Engineer: The target is a bacterial DIP1984 family protein: MKLAEALIERAEIQKENAQLLSRMTSNVIVQEGDAPIEQPQELIAEYEKNMERLLFLIKNINKTNDATPFENGTIADAIAKRDCLKSKINVYRSIYEAATIKHDRYNTNEIKFVRCIDAKELQYTINQLSKEYRELDTKLQCLNWNVDLLES

The starting design is an 89-residue minibinder: MLIEEFEELAEEIEELRELVLSNPNLKVDPKELGELWVELSEVSIPIQDAVDFGIESAEGFSQKKLEDFVKQSDDLKRLIRELFARRRR

A model of the two together, with the target as the first chain:
């Protein structure tokens, strides 16, 4: 199977398991005289089957990401770079929002505020990082469809 | 032109969705869905660049119109994701 298919299946199993938790907890106790809508033992068996598959996917995705060359490193290295880019973008957006709060309402009381950072330069930096992020993410997604999952 | 390529790709994705909805047992090749996702992402990058950097397109679209294309691209990516999930059921 392709690495991308494994990544998608992992995400779907994680989503399915979250829904199973709700279904299991809703069916383990009922009012006397009622029956559960779904049998909890069948839901637990489905969860256990999903966890076996999830273990297989996690192990082999990690092996594949560590073993597959990408640029000057591996897919794992590129994922780390992408995640750090996302974190930086989020921080710089928070700084930009704080620096661009309108102060005119407060200046009617003769309180003066000054901006200590260049907001236009900050916005340009955010846009450059965002561009780098989407280009890297697109390259990774393309590679994920062309790489086979290691299944040893 | 990139906008024409985007619009053709958008039509292809919407037609595929309608086909799958009309034929509940139809299985779409996951490689085809992945190729559509990658193509959509590649044509969307320069559109998003134009929005982010305030660059007018060669086709003369306004920034508002370019933002609408970016939103449509995000909606189409979500649609492809739903088609992946449906094929596993």
């Amino acid at each position: 199977m392709k690495l991308a298919e494994a990544l998608i299946e992992r995400a779907e199993i994680q989503k399915e398991n979250a829904q199973l938790l709700s279904r299991m907890t809703s069916n383990v106790i009922v009012q006397e005289g009622d029956a559960p809508i779904e049998q909890p033992q069948e839901l637990i068996a489905e969860y256990e089957k999903n966890m076996e598959r999830l273990l297989f996917l996690i192990k082999n995705i990690n092996k594949t990401n560590d073993a597959t060359p990408f640029e000057n490193g591996t897919i794992a290295d590129a994922i780390a770079k992408r995640d750090c880019l996302k974190s930086k973008i989020n921080v710089y957006r928070s700084i930009y929002e704080a620096a661009t709060i309108k102060h005119d309402r407060y200046n009617t009381n003769e309180i003066k505020f000054v901006r200590c950072i260049d907001a236009k330069e900050l916005q340009y930096t955010i846009n450059q990082l965002s561009k780098e992020y989407r280009e890297l993410d697109t390259k990774l997604q393309c590679l994920n469809w062309n790489v086979d999952l290691l299944e040893s | 032109m990139l906008i024409e390529e985007f619009e053709e790709l958008a039509e292809e994705i919407e037609e595929l969705r309608e086909l799958v909805l009309s034929n509940p047992n139809l299985k779409v090749d996951p490689k085809e869905l992945g190729e559509l996702w990658v193509e959509l992402s590649e044509v969307s990058i320069p559109i998003q660049d134009a929005v982010d950097f305030g660059i007018e397109s060669a086709e003369g679209f306004s920034q508002k119109k370019l933002e609408d294309f970016v939103k449509q691209s995000d909606d189409l990516k979500r649609l492809i994701r739903e088609l992946f999930a449906r094929r596993r059921r």

Where do they meet?

Analyst: Mostly along the binder's second helix, which lies against a helical stretch of the target from Y124 to C142. From the third helix, binder F84 reaches target I8 and W145. All structures and binding effects here are computed, with no experimental measurement behind them.

Engineer: The first round changes binder E42->L and D49->Y. Is that a gain or a loss for binding?

Analyst: A predicted loss, so the starting design remains the parent sequence. E42 only grazes target T138, but D49 forms salt bridges with target K131 and R134, which tyrosine cannot do. That may be the cost, though the variant has no reliable placement on the target to inspect.

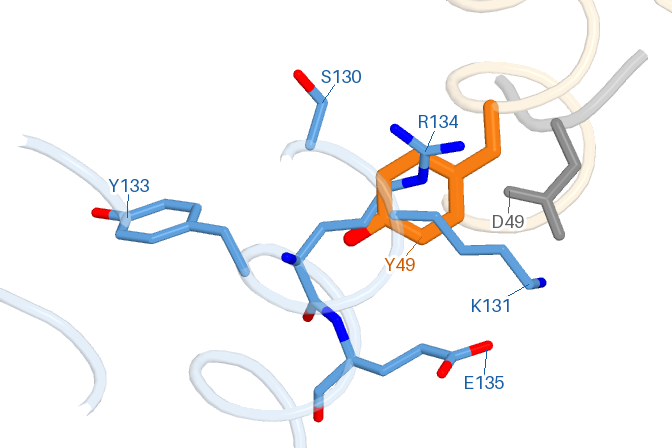
D49->Y overlaid on the earlier complex near target K131, R134 and E135, with the old side chain gray, the new one orange and target residues blue. Throughout, dashed lines are the polar contacts of just the one model drawn; the text counts only contacts that most of the models share.

Engineer: Do V38->I and S41->L, on the second helix, hold the target more firmly than the parent sequence does?

Analyst: Yes, far more firmly in the prediction, and both are kept. V38 touches target C142, while isoleucine also reaches Q141 and W145. Leucine retains S41's contact with target T138 and adds Q141. Larger hydrophobic side chains probably fill this surface better, though their separate shares are unknown.

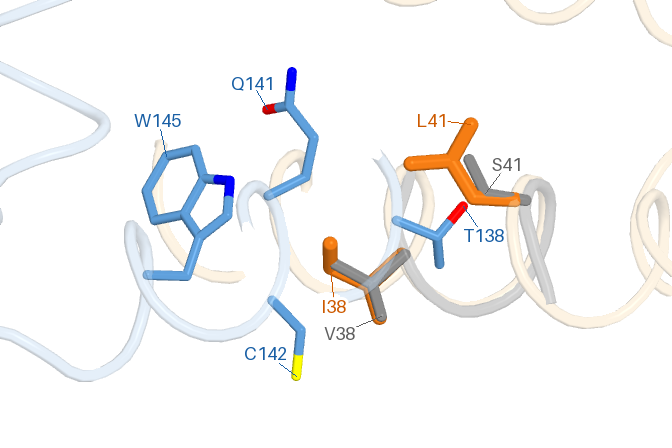
V38->I and S41->L beside target T138, Q141, C142 and W145.

Engineer: How is binding affected by P30->F with F53->V?

Analyst: Very negatively, as modelled, with no trustworthy bound arrangement. P30, early in the second helix, only brushes target E5 and W145. F53, at the other end, rests against target Y124, N127, Q128 and K131. Valine is probably too small to cover that patch, although the bulk added at 30 could also matter.

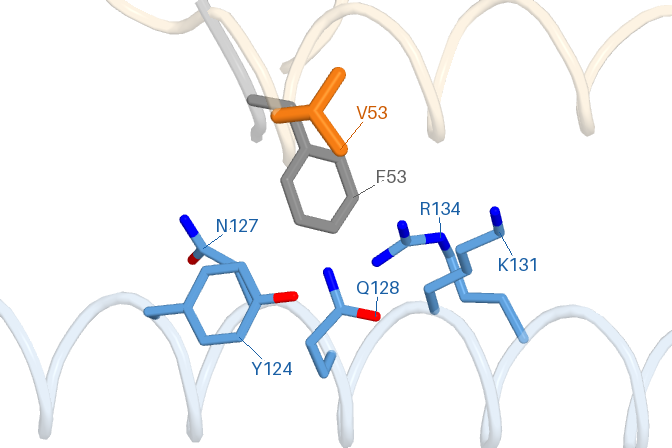
F53->V among target Y124, N127, Q128, K131 and R134.

Engineer: Gain or loss from I45->N and R88->A?

Analyst: A predicted gain, and this becomes the parent sequence. In the middle of the second helix, I45 lies against target E135 and T138. Asparagine leans on R134 and hydrogen-bonds to T138, so an amide may suit these polar neighbors. In the binder's tail, R88 has no lasting contact, whereas alanine meets target E12 and K15. Binder K31 and W37 also gain contacts with target W145 and Q141 respectively, while F84 loses W145.

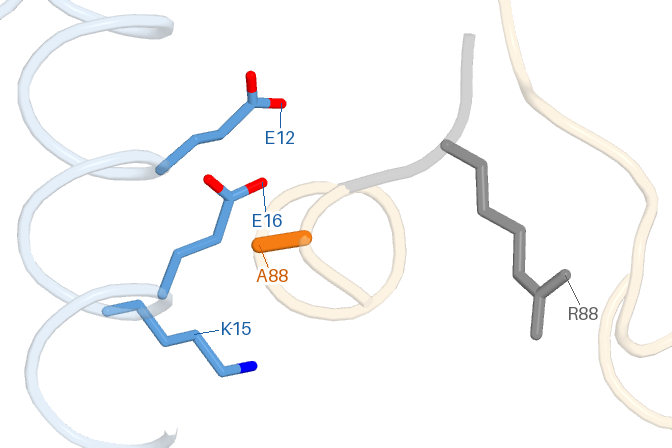
R88->A near target E12, K15 and E16, with the old binder overlaid on the new complex.

Engineer: Is the hold any firmer with P30->I and F84->V?

Analyst: No, it is predicted to be much weaker. Isoleucine at 30 settles against target I8, which proline only skims, but valine at 84 loses phenylalanine's contact with that same residue. Binder N45 also parts from target R134, and binder R87 and A88 from target E12. The ring at 84 may help seat the end of the third helix.

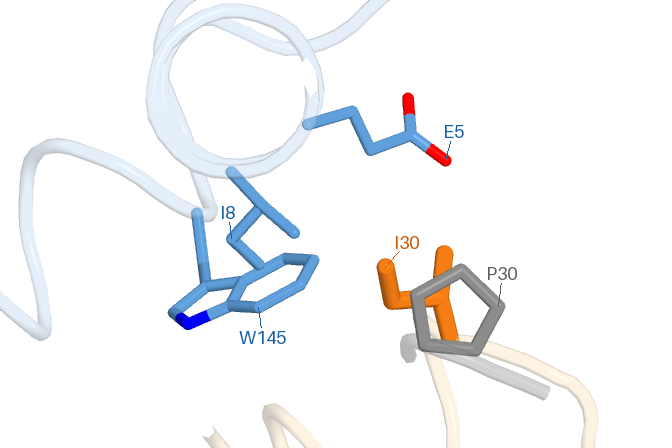
P30->I near target E5, I8 and W145.

Engineer: What do V28->A and E42->K do to binding?

Analyst: They improve it in the model, and both carry forward. Their own contacts don't explain why: loop position 28 has no consistent target contact, and 42 only grazes target T138 and C142, before and after. Elsewhere, binder R89 comes against target E16 and makes a hydrogen bond involving the backbone, while A88 loses target E12.

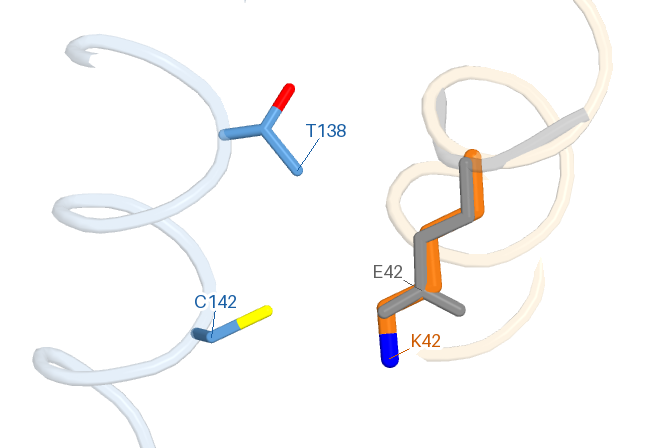
E42->K near target T138 and C142.

Engineer: Are S73->A and F84->V, both on the third helix, a gain or a loss?

Analyst: A large predicted loss. Position 73 has no lasting target contact either way, and valine again fails to reach target I8. Binder L21 gains a backbone hydrogen bond with target K15, but W37 loses target Q141 and R87 loses its salt bridge to target E12. Both variants carrying F84->V fare badly, which points to the missing ring, though it is never tested alone.

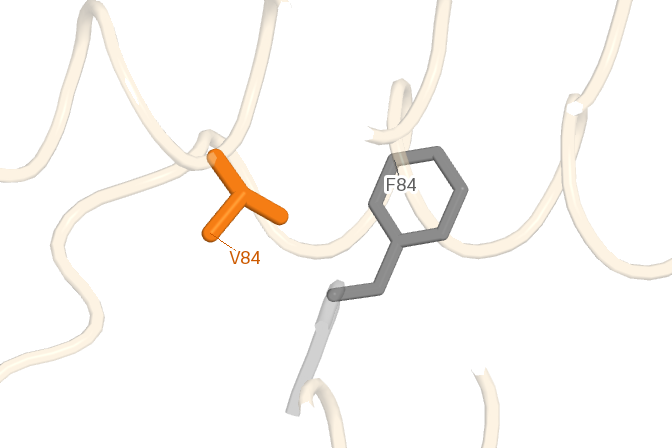
F84->V, with the old binder overlaid on the new complex and no target residue near enough to draw.

Engineer: With W37->F and A88->R, is the target bound more firmly?

Analyst: No, less firmly by the prediction. Phenylalanine keeps W37's contact with target Q141. Arginine trades alanine's contact with target K15 for salt bridges to E9 and E16, contact with I13 and a hydrogen bond to N50. However, binder R87 loses target E12, and P30 loses target I8. The new bridges may come at the expense of the existing fit, or the smaller ring at 37 may carry a cost.

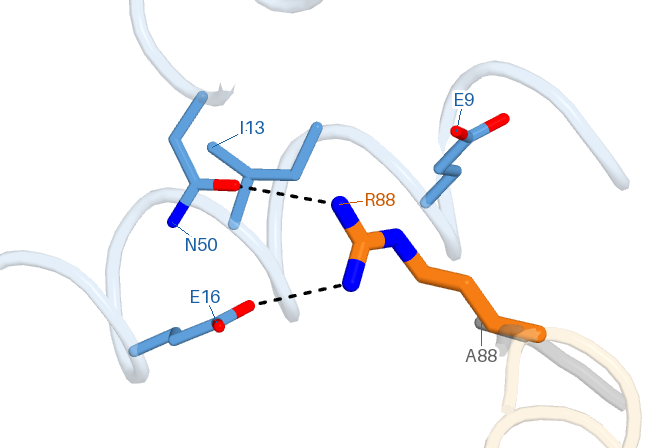
A88->R with target E9, I13, E16 and N50, the old binder overlaid on the new complex.

Engineer: How does binding respond to P30->R and R89->K?

Analyst: It is expected to fall sharply. Arginine at 30 keeps proline's contact with target I8 and adds a salt bridge to E12. Lysine at 89, despite its matching charge, loses R89's hold on target E16. Binder W37, F84 and R87 also lose contacts with target Q141, I8 and E12, respectively. Again, a new charge pair apparently fails to offset losses around it.

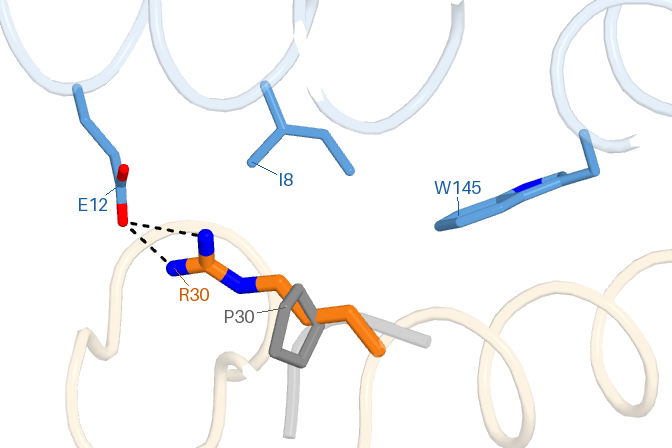
P30->R beside target I8, E12 and W145.

Engineer: Would N45->D with A88->Q be a gain or a loss?

Analyst: A heavy loss in the prediction, which finds no dependable complex. In the parent sequence, N45 hydrogen-bonds to target T138 and A88 sits against target K15. Aspartate might attract target R134, but it lacks the amide's hydrogen-bond donor and puts negative charge near target E135. Glutamine could also crowd the tail.

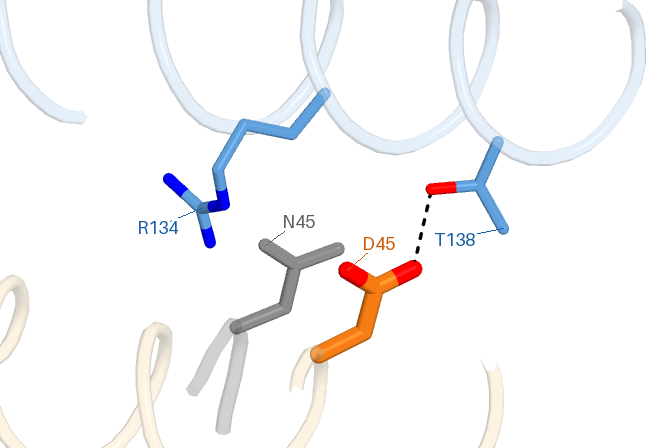
N45->D next to target R134 and T138.

Engineer: Do D52->Y and A88->Y give a firmer hold?

Analyst: No, a far weaker one is predicted, and the binder's position is uncertain. D52, on the second helix, has a salt bridge with target R134, plus packing and a backbone hydrogen bond with target N127. Tyrosine removes the charge there and adds bulk at 88, beside target K15. Either could be responsible.

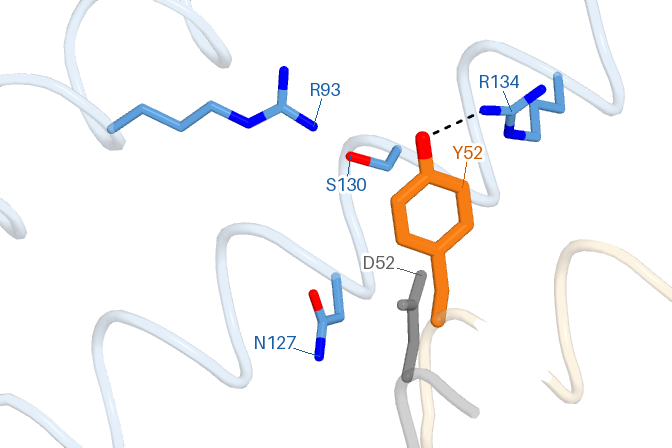
D52->Y among target R93, N127, S130 and R134.

Engineer: What is the effect of N45->A and Q48->L?

Analyst: Strongly negative for predicted binding, with no convincing docking. Both original residues rest on target R134, and N45 also bonds to target T138. Neither replacement has a side chain that can hydrogen-bond, which plausibly leaves this polar patch poorly matched.

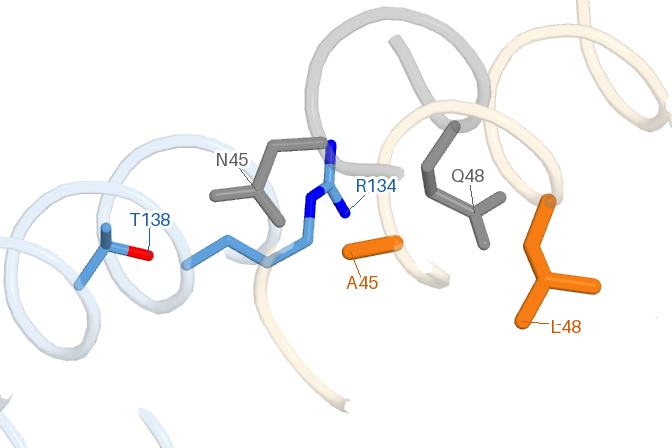
N45->A and Q48->L near target R134 and T138, overlaid on the earlier complex.

Engineer: Do P30->A and D49->S come out as a gain or a loss?

Analyst: A large computed loss, and the binder shifts on the target. Alanine gives up P30's contact with target I8 and only brushes W145. Serine scarcely reaches target K131 and R134, so D49's salt bridges vanish. Binder W37 gains a hydrogen bond to target Q141, but K31, F84 and R87 lose contacts. Together with D49->Y, this suggests the acid is worth keeping despite nearby target E135.

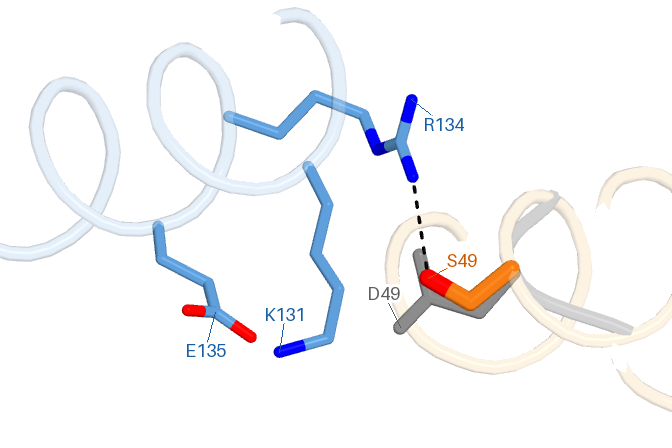
D49->S facing target K131, R134 and E135.

Engineer: Is binding firmer with I38->K and D52->L?

Analyst: No, it is modelled as much weaker, without a credible bound structure. Lysine puts a charge where I38 nestles against target Q141 and C142. Leucine, like tyrosine earlier, cannot supply D52's salt bridge to target R134. Both look like mismatches, but their effects cannot be separated.

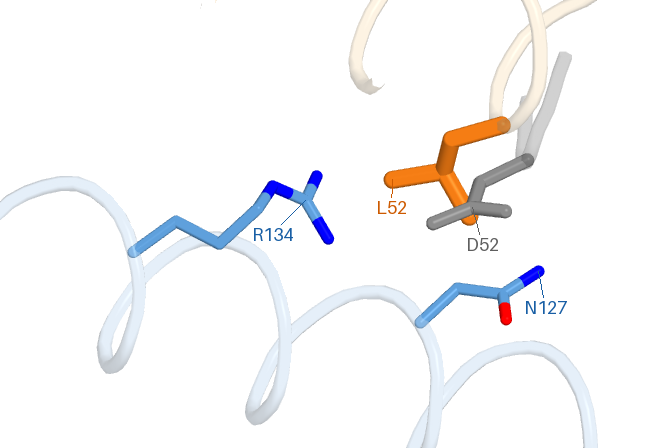
D52->L near target N127 and R134, overlaid on the earlier complex.

Engineer: How do N45->Q and F53->P affect binding?

Analyst: Very badly, by the prediction, and no placement is reliable. Glutamine keeps the amide, but its extra length may spoil the bond to target T138. Proline removes the ring lying on target Y124, N127, Q128 and K131, and may also distort the helix.

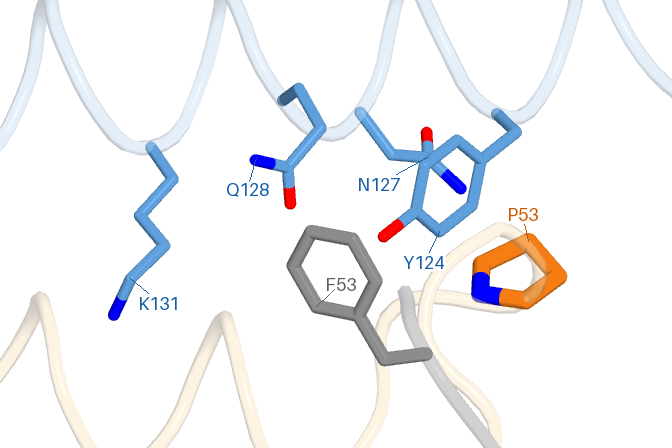
F53->P with target Y124, N127, Q128 and K131, overlaid on the earlier complex.

Engineer: Gain or loss for W37->S and N45->S?

Analyst: A steep predicted loss, with the bound arrangement unresolved. Serine offers far less surface than W37 does to target Q141. At 45 it can still hydrogen-bond, but may be too short to span target R134 and T138.

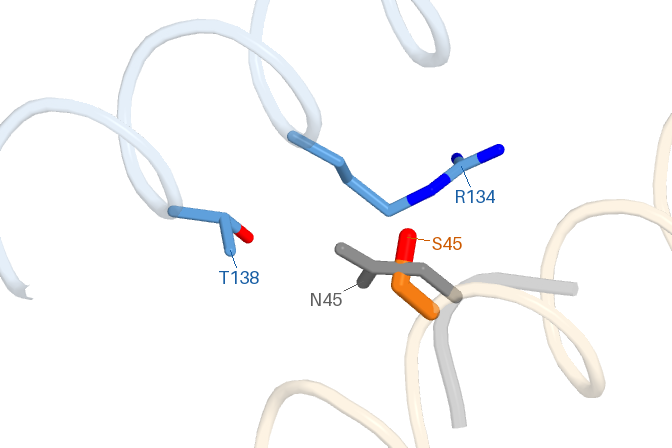
N45->S beside target R134 and T138.

Engineer: Which design is best overall?

Analyst: The one carrying V28->A, V38->I, S41->L, E42->K, I45->N and R88->A. Its predicted binding is far better than the starting design's, and its interface is modelled with confidence. Its sequence is: MLIEEFEELAEEIEELRELVLSNPNLKADPKELGELWIELLKVSNPIQDAVDFGIESAEGFSQKKLEDFVKQSDDLKRLIRELFARRAR

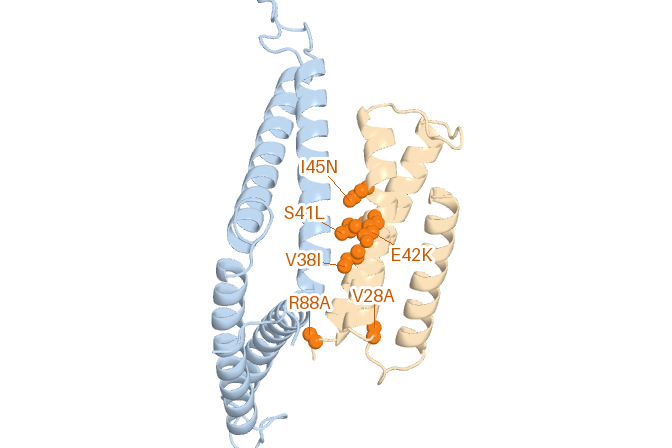
The whole final complex, with the target pale blue, the binder pale orange and side chains that differ from the start as orange spheres.

Engineer: So what does this target want from a binder?

Analyst: The predictions favor a second helix that is hydrophobic at both ends and polar between. Binder W37, I38 and L41 cover target T138, Q141 and C142, while F53 covers the Y124 to K131 patch. Between them, N45 bonds to target T138, Q48 rests on R134, and the acids D49 and D52 pair with the basic K131 and R134 patch. Beyond that stretch, the predictions favor P30 and F84 against target I8, a small residue at 88 by K15, and arginines at 87 and 89 for E12 and E16.

They disfavor shrinking the aromatic residues, removing those acids, putting a charge at 38, replacing N45, or adding salt bridges while existing contacts slip away. Because every change comes paired with another, each single-position preference remains an inference.